A glutamate on a helix of this carbonic anhydrase, from the Parcubacteria group, held out its negative charge at one edge of the binding site. Beside it lay a patch of hydrophobic side chains bordered by lysines and an arginine. The target was paired with a helical minibinder of 94 residues.

Target sequence: MDHNCSTLVLCCMDWRLSPPQANLDEVLLKNNIVEPSGFDRVIIGGGVKSLASAEKETDIAFVIRQLDIGDTLHHVKKMVLINHSDCGAYGGSASFKSVDAEHQFHFEELNKAAKLIRTKYPNIEVQSYVAHLELKDQKWSVYLINKLG

Starting binder sequence: MSERERELYEDAAAALRFILAVVILESGPSTPEQIRRAAREIARGAREVAETVGVSPETIVEILESMARERAEDPIKSEVLRLAVEFFRELARQ

In silico complex, binder last:
């Protein structure tokens, strides 16, 4: 029980997602996506890129070892996958025709990763979100995009 | 190859890399028996990938053979993948 938590979050290392810029953790708490008691963080450049579109199985294996810690040692019941807008690992927002196209692409990446994760961890709930970065008055903020459809 | 065909190929390839990663991590094959067991697991997964992504058995074989060639300097992984092609062909023949 000493190491247990309910939720593991997999997201990108992007500096804009954390204080003093935005605060993704606070957004997750406010939206009841993670628990106030605490949650695991797996922070990797590109978010789910290393699962959804990895070029090497060794990168995938490294990520799986992290998720295994959450599953077998911390007994998490939920894994939350988050990609963010303007992610450099995907070439940034300039690579897309529009904001909506960028969000749709990231949801497709998240869906691919979620399917793979559900296969390996059939008893764990998987949730996916796109975190949209917005610059206002020289400071980054972040909000979650709801998937419709 | 059309844009759609490229997307399906890349999706199938990503899924097969994931399966390889999981099988190697969990089994760590080193003996001939372990290698064959790992190859069977990959072949079963490959059949699921073909159905789920919607690619032909020939496309799956092409991807697995490409993966084996890319790993020619790793005798365990390349042999696992070579055997996986053989087992996948047996499964696909129905």
């Amino acid at each position: 029980m000493d190491h247990n938590c309910s939720t593991l979050v997999l997201c990108c290392m992007d500096w804009r997602l954390s204080p003093p810029q935005a605060n993704l953790d606070e957004v997750l708490l406010k939206n009841n996506i993670v628990e106030p008691s605490g949650f695991d963080r797996v922070i990797i450049g590109g978010g789910v890129k290393s699962l959804a579109s990895a070029e090497k199985e060794t990168d995938i294996a490294f990520v799986i070892r992290q998720l295994d810690i959450g599953d077998t040692l911390h007994h998490v019941k939920k894994m939350v996958l988050i990609n963010h807008s303007d992610c450099g690992a995907y070439g940034g927002s300039a690579s897309f025709k529009s904001v909506d196209a960028e969000h749709q692409f990231h949801f497709e990446e998240l869906n691919k990763a979620a399917k793979l994760i559900r296969t390996k961890y059939p008893n764990i709930e998987v949730q996916s979100y796109v975190a949209h970065l917005e610059l206002k008055d020289q400071k980054w903020s972040v909000y979650l995009i709801n998937k419709l459809g | 190859m059309s844009e759609r065909e490229r997307e399906l190929y890349e999706d199938a390839a990503a899924a097969l890399r994931f399966i390889l990663a999981v099988v190697i991590l969990e089994s760590g094959p080193s003996t001939p028996e372990q290698i064959r067991r790992a190859a069977r697991e990959i072949a079963r997964g490959a059949r699921e990938v073909a159905e789920t992504v919607g690619v032909s058995p020939e496309t799956i074989v092409e991807i697995l053979e490409s993966m084996a060639r890319e790993r020619a300097e790793d005798p365990i992984k390349s042999e696992v993948l070579r055997l996986a092609v053989e087992f996948f062909r047996e499964l696909a023949r129905q």

All structures and outcomes described here are model predictions, and none has been tested in the laboratory.

At the start, the binder's first helix laid F18 against target L51, I60, I64 and L116. The glutamate, target E57, formed salt bridges with binder R71 and K77, while binder R17 hydrogen-bonded to the backbone of target A54 and E55. Binder D11 and E26 paired with target K112 and K120. Each design was made from, and compared with, the best one so far, called the baseline. Substitutions always refer to the binder.

## Design 1: L25→F

Binding-wise, the L25→F variant was predicted to be impaired. L25, in the loop after the first helix, had rested against target I64 and R65. With phenylalanine there, the complex could not be modelled reliably, perhaps because the loop had little room for a rigid ring. The starting design remained the baseline.

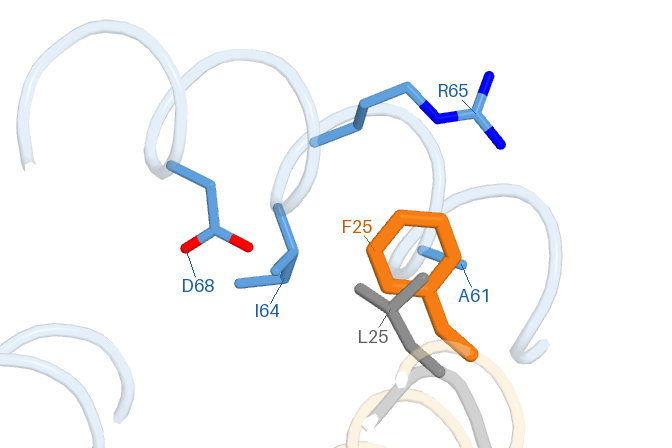
L25→F near target A61, I64, R65 and D68, with the old side chain gray, the new one orange and target residues blue. Only one of the repeated predictions is pictured each time, with dashes for its possible hydrogen bonds; the description keeps to bonds found in a majority of the models.

## Design 2: A14→R, L25→G

With A14→R and L25→G, predicted binding improved relative to the baseline. On the first helix, A14 had only grazed target A52, whereas arginine reached K112 and L116, despite sharing the lysine's charge. G25 gave up the leucine's contacts and just brushed target T58 and A61. Binder E26 switched its salt bridge from target K120 to R65, and D11 lost its bridge to K112. Longer reach at 14 or a less crowded loop may have helped, but the effects could not be separated. Both substitutions were carried forward.

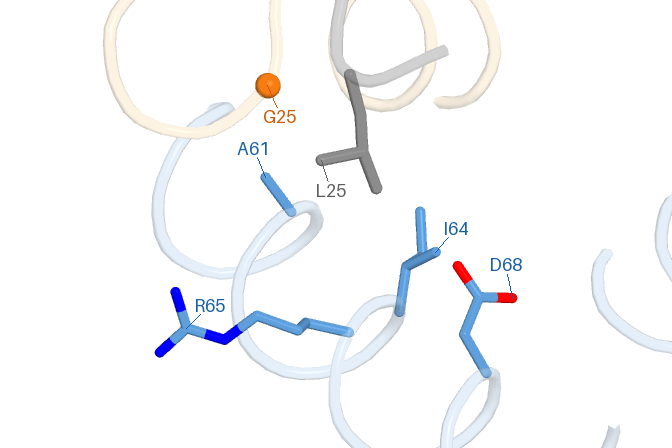
L25→G with target A61, I64, R65 and D68.

## Design 3: F18→T, L20→N, E26→I, K77→R

The modelled grip of the variant carrying F18→T, L20→N, E26→I and K77→R was far looser than before. No dependable arrangement of the complex emerged. Threonine replaced the ring on the target's hydrophobic patch, isoleucine removed the charge paired with target R65, and the other changes altered neighbors of target E57. Any of these could have contributed, and none was kept.

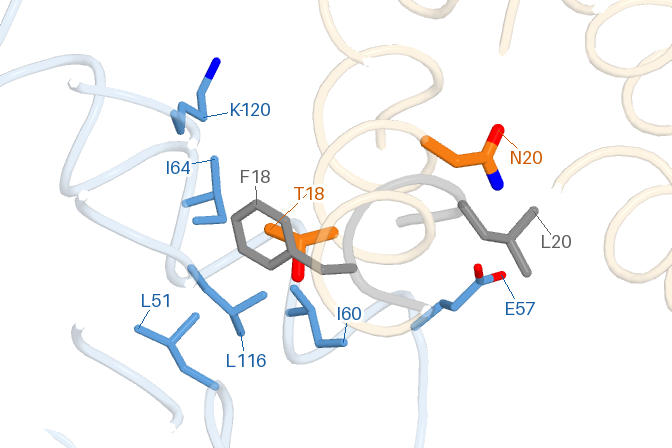
F18→T and L20→N with target L51, E57, I60, I64, L116 and K120.

## Design 4: V22→D

What V22→D did to predicted binding was improve it greatly. V22, on the first helix, had touched target I64. Aspartate preserved that contact and added a salt bridge to target K120, which presumably outweighed its closeness to the negative D68. Binder F18 also regained contact with target L51, and R17 settled against E57, although L20 drew away from that glutamate. The variant became the baseline.

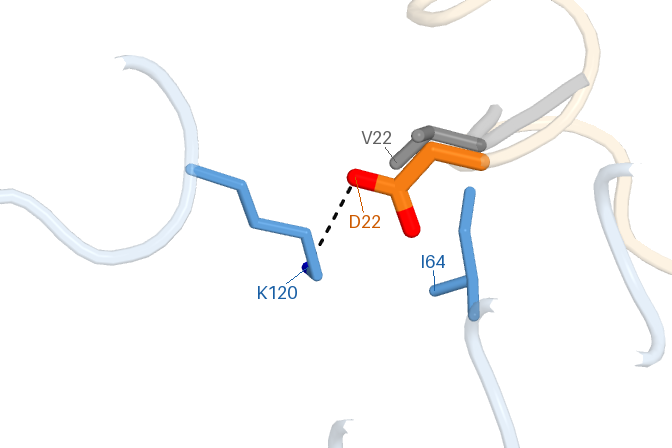
V22→D with target I64 and K120.

## Design 5: A15→I, R17→F, E26→K, K77→E

Combining A15→I, R17→F, E26→K and K77→E severely impaired predicted binding. I15 made fuller contact with target L116 than alanine had. F17, however, lost the arginine's backbone hydrogen bonds and its salt bridge to target E57. The charge reversals broke bridges to target R65 and E57, leaving K26 near the positive K120 and E77 near the negative E57. Trading attraction for repulsion probably contributed, and the baseline stood.

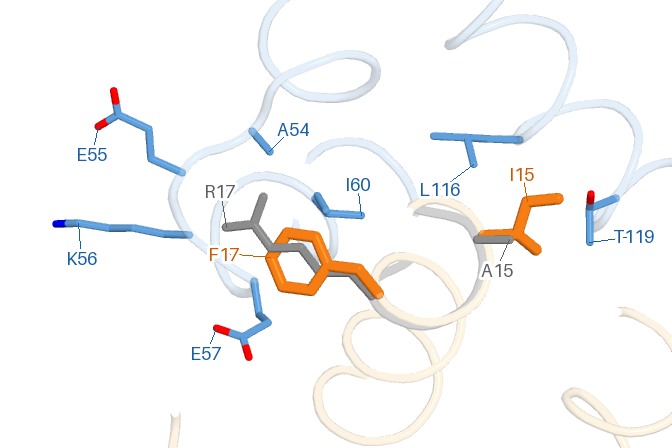
R17→F and A15→I with target A54, E55, K56, E57, I60, L116 and T119.

## Design 6: D11→E, L20→F, D22→F, R71→S

After D11→E, L20→F, D22→F and R71→S, computed binding deteriorated sharply. The binder could not be placed with confidence. D11, by now paired with target K115, kept its charge as glutamate, and L20 had scarcely met the target. F22 and S71, though, could not reproduce the salt bridges to target K120 and E57, a plausible cause. The set was discarded.

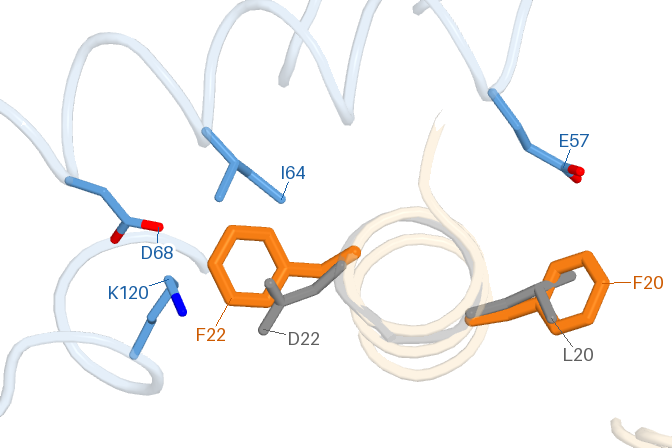
D22→F and L20→F, laid onto the earlier design's pose, with target E57, I64, D68 and K120.

## Design 7: R14→L, R17→A

The R14→L, R17→A variant was predicted to hold the target much more loosely. Leucine touched target A52, K112 and L116 without the arginine's charge conflict. Alanine at 17 lost the hydrogen bonds to the target's A54–E55 backbone and the bridge to E57, and hardly reached I60. The contacts pointed to position 17 as the likelier cause, without proving it. Neither change was retained.

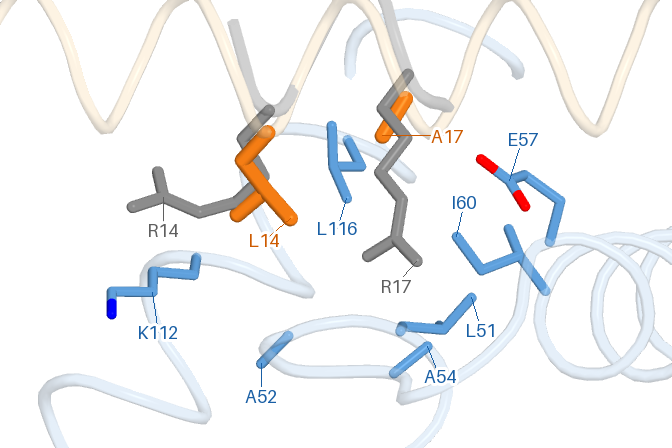
R14→L and R17→A with target L51, A52, A54, E57, I60, K112 and L116.

## Design 8: R14→W, F18→L, A21→L, E26→K

Together, R14→W, F18→L, A21→L and E26→K greatly reduced predicted binding. The model gave no trustworthy complex. These changes reshaped the first helix's contact face, shrinking position 18 while enlarging 14 and 21, and reversed the charge facing target R65. Poor fit and repulsion were both possible explanations. The baseline was unchanged.

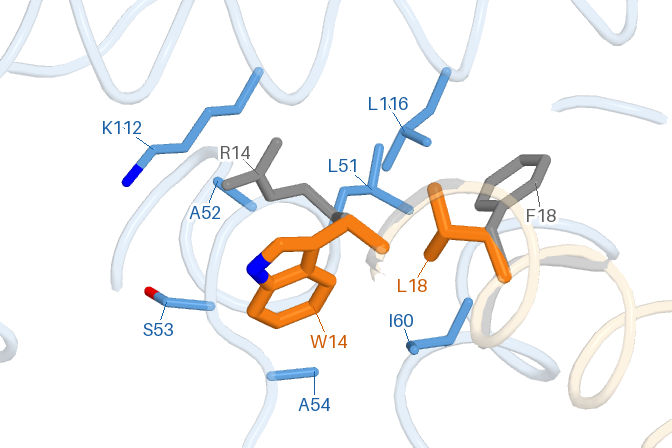
R14→W and F18→L, laid onto the earlier design's pose, with target L51, A52, A54, I60, K112 and L116.

## Design 9: D11→E, R14→S, D22→V, R40→E

In the model, binding was heavily impaired by D11→E, R14→S, D22→V and R40→E. E11 made only glancing contact with target K115, and S14 exchanged the contacts with K112 and L116 for a hydrogen bond to the A52 backbone. V22 lost the bridge to target K120, and binder R17 lost its bridge to E57. Position 40, on the second helix, stayed clear of the target. The missing charge pairs probably mattered, and the variant was dropped.

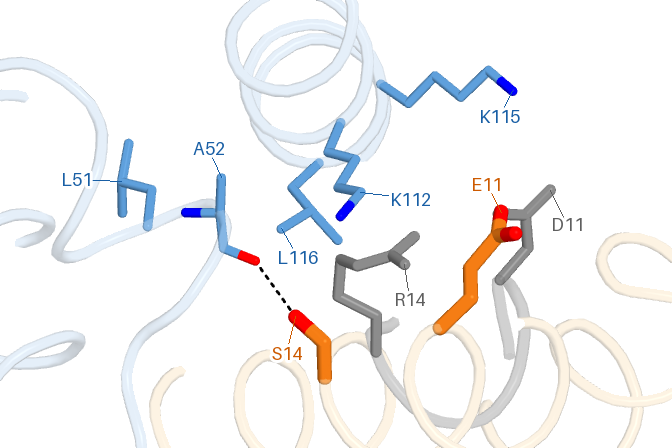
R14→S and D11→E with target L51, A52, K112, K115 and L116.

## Design 10: D11→E, R17→W, E48→H, S66→R

On introducing D11→E, R17→W, E48→H and S66→R, predicted binding improved. Tryptophan spread across target A54, E55, K56, E57 and I60, replacing the arginine's polar links with a hydrogen bond to E57. Its indole ring suited this spot by offering both a broad surface and a hydrogen-bond donor. E11 maintained the bridge to target K115, H48 on the second helix skimmed T119, and R66 on the third made no lasting contact. W17 was a plausible source of the gain, but was not tested alone. All four substitutions entered the baseline.

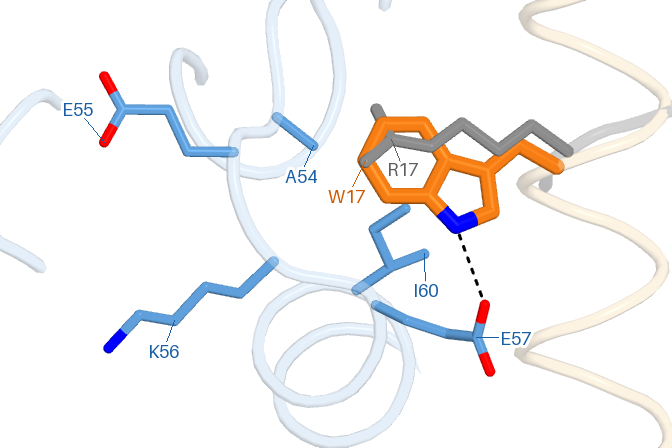
R17→W with target A54, E55, K56, E57 and I60.

## Design 11: R14→E, A15→D, A21→V, K77→R

With R14→E, A15→D, A21→V and K77→R, the expected grip was far looser than before. The binder's position became uncertain. Glutamate at 14 might have been thought to complement target K112, but D15 put a charge near the hydrophobic L116, and V21 added bulk where alanine already met I60 and A61. K77→R conserved the charge facing target E57. No single cause could be identified, and nothing was carried forward.

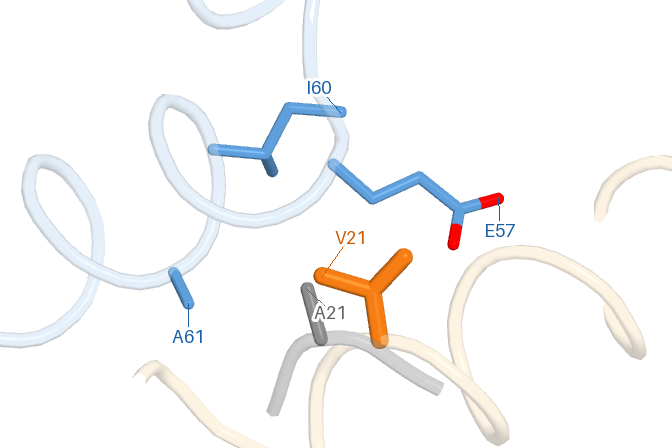
A21→V with target E57, I60 and A61.

## Design 12: W17→L, D22→V, G25→L, E73→G

The effect of W17→L, D22→V, G25→L and E73→G was a steep reduction in predicted binding. No reliable complex was obtained. L17 lacked the tryptophan's breadth and its donor for target E57, V22 could not pair with K120, and L25 restored bulk to the loop. E73, in another loop, had not engaged the target. The baseline stayed in place.

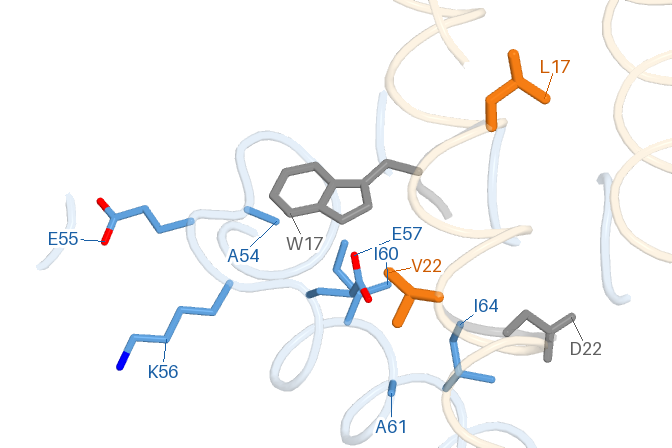
W17→L and D22→V, laid onto the earlier design's pose, with target A54, E55, K56, E57, I60, A61 and I64.

## Design 13: D22→V

Binding-wise, the D22→V variant was computed to be greatly impaired. Valine still touched target I64 but lost all contact with K120, and neighboring binder residues shifted, with F18 leaving target L51 for I60. This isolated reversal mirrored design 4 and supported the inference that the salt bridge to K120 helped seat the helix. D22 was retained.

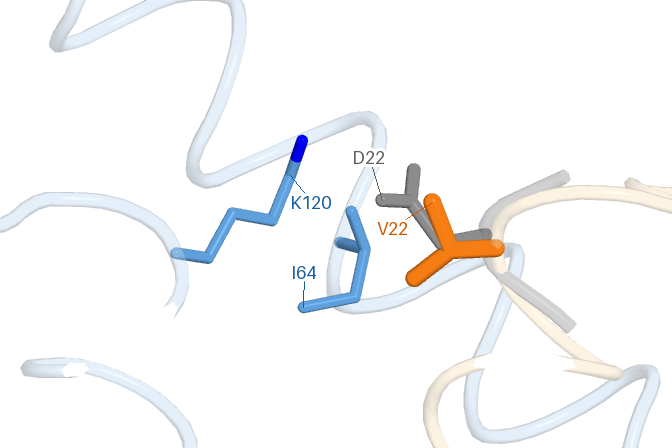
D22→V with target I64 and K120.

## Design 14: W17→F, A21→N

For W17→F with A21→N, modelled binding deteriorated substantially. Phenylalanine kept contact with target E57 and I60 but no longer covered A54, E55 and K56, and it had no side-chain donor. N21 supplied its own hydrogen bond to E57, evidently without compensating, while binder F18 lost target L51. Aromatic character alone seemed insufficient at 17, though crowding at 21 may have shared the blame. Both changes were set aside.

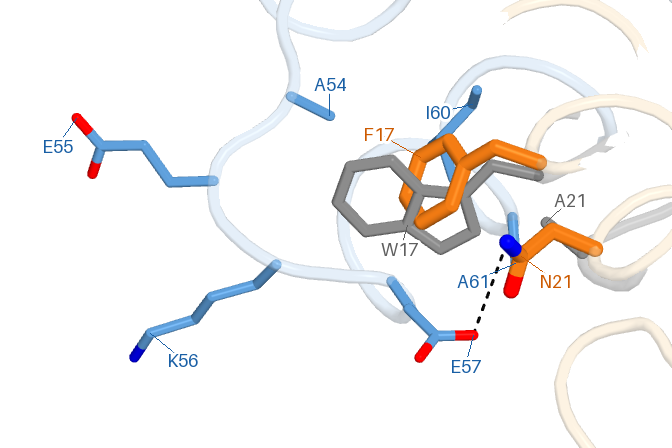
W17→F and A21→N with target A54, E55, K56, E57, I60 and A61.

## Design 15: E11→D, F18→P

The predicted hold of the E11→D, F18→P variant was much weaker than before. Its placement on the target was unresolved. Aspartate at 11 had paired with target K115 in an earlier baseline, making proline the stronger suspect. Proline both removed the ring from the hydrophobic patch and risked distorting the first helix. The variant was not adopted.

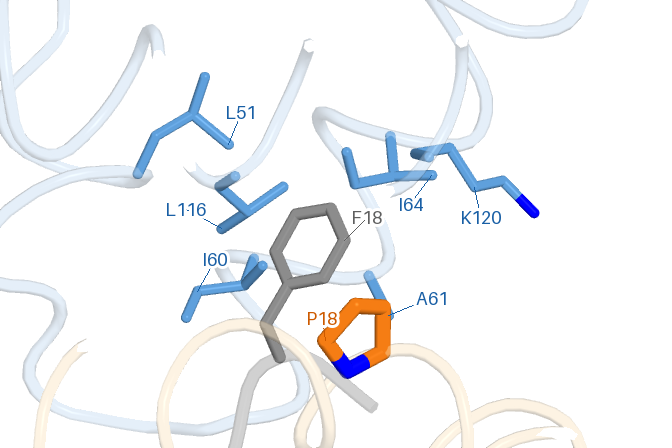
F18→P with target L51, I60, A61, I64, L116 and K120.

## Design 16: R14→H, L20→M

R14→H and L20→M lowered predicted binding by a wide margin. Histidine left target K112, touching A52 and hydrogen-bonding to the backbone of L51 and A52. Methionine lay against target E57 as leucine had. Binder W17 lost contact with target E55, and A21 with A61, but these modest shifts did not explain so large a decline. The baseline was kept.

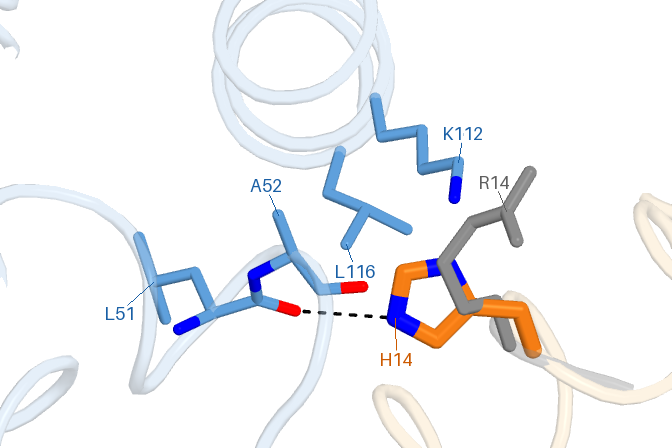
R14→H with target L51, A52, K112 and L116.

## Design 17: F18→G

With F18→G alone, predicted binding was drastically impaired. Phenylalanine had contacted target L51, I64, L116 and K120, and without it no credible complex was found. Glycine presumably left the hydrophobic patch uncovered and may also have loosened the helix. F18 was retained.

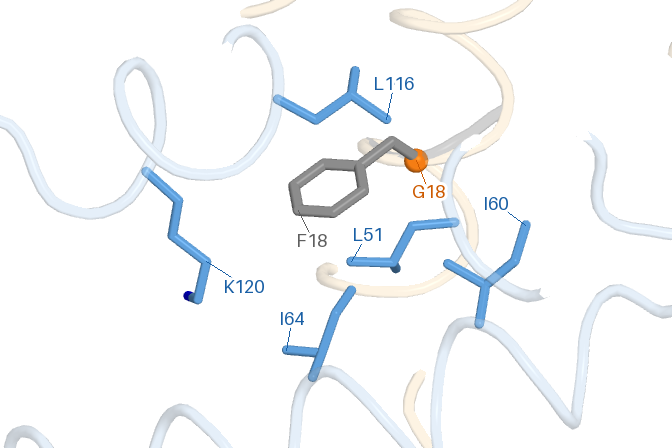
F18→G, laid onto the earlier design's pose, with target L51, I60, I64, L116 and K120.

## What the predictions favored

The best design overall was design 10, which had a confidently modelled interface and was predicted to bind far better than the start. It carried D11→E, A14→R, R17→W, V22→D, L25→G, E48→H and S66→R.

Final binder sequence: MSERERELYEEAARALWFILADVIGESGPSTPEQIRRAAREIARGARHVAETVGVSPETIVEILERMARERAEDPIKSEVLRLAVEFFRELARQ

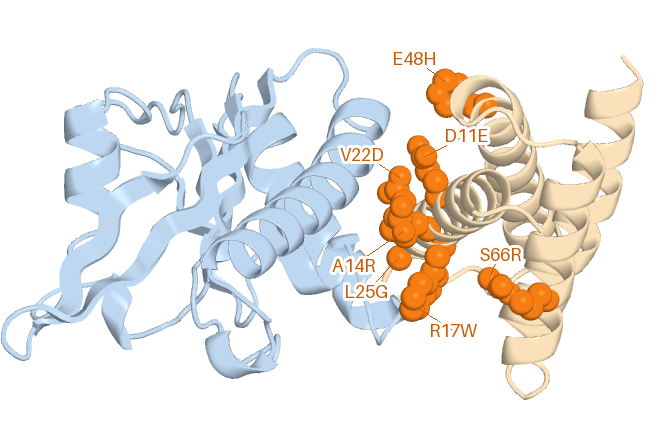
The whole final complex, with the target pale blue, the binder pale orange and the side chains that differ from the start as orange spheres.

The predictions favored a first helix that covered the target's hydrophobic patch and matched the charges around it. Single substitutions gave the clearest support to phenylalanine at 18, against target L51, I64 and L116, and aspartate at 22, paired with K120. At 17, the favored side chains were large and able to donate a hydrogen bond, with tryptophan spanning target A54 to E57 and I60.

Evidence elsewhere came mostly from combined changes. It favored acidic residues at 11 and 26 for target K115 and R65, basic residues at 71 and 77 for E57, and small residues at 21 and 25. Arginine at 14 persisted despite its proximity to target K112, so a nearby like charge was not in itself a reason to replace a residue. The changes to avoid, according to the models, were shrinking F18, making position 22 hydrophobic, adding bulk at 21 or 25, and reversing the charges that faced target E57 and R65.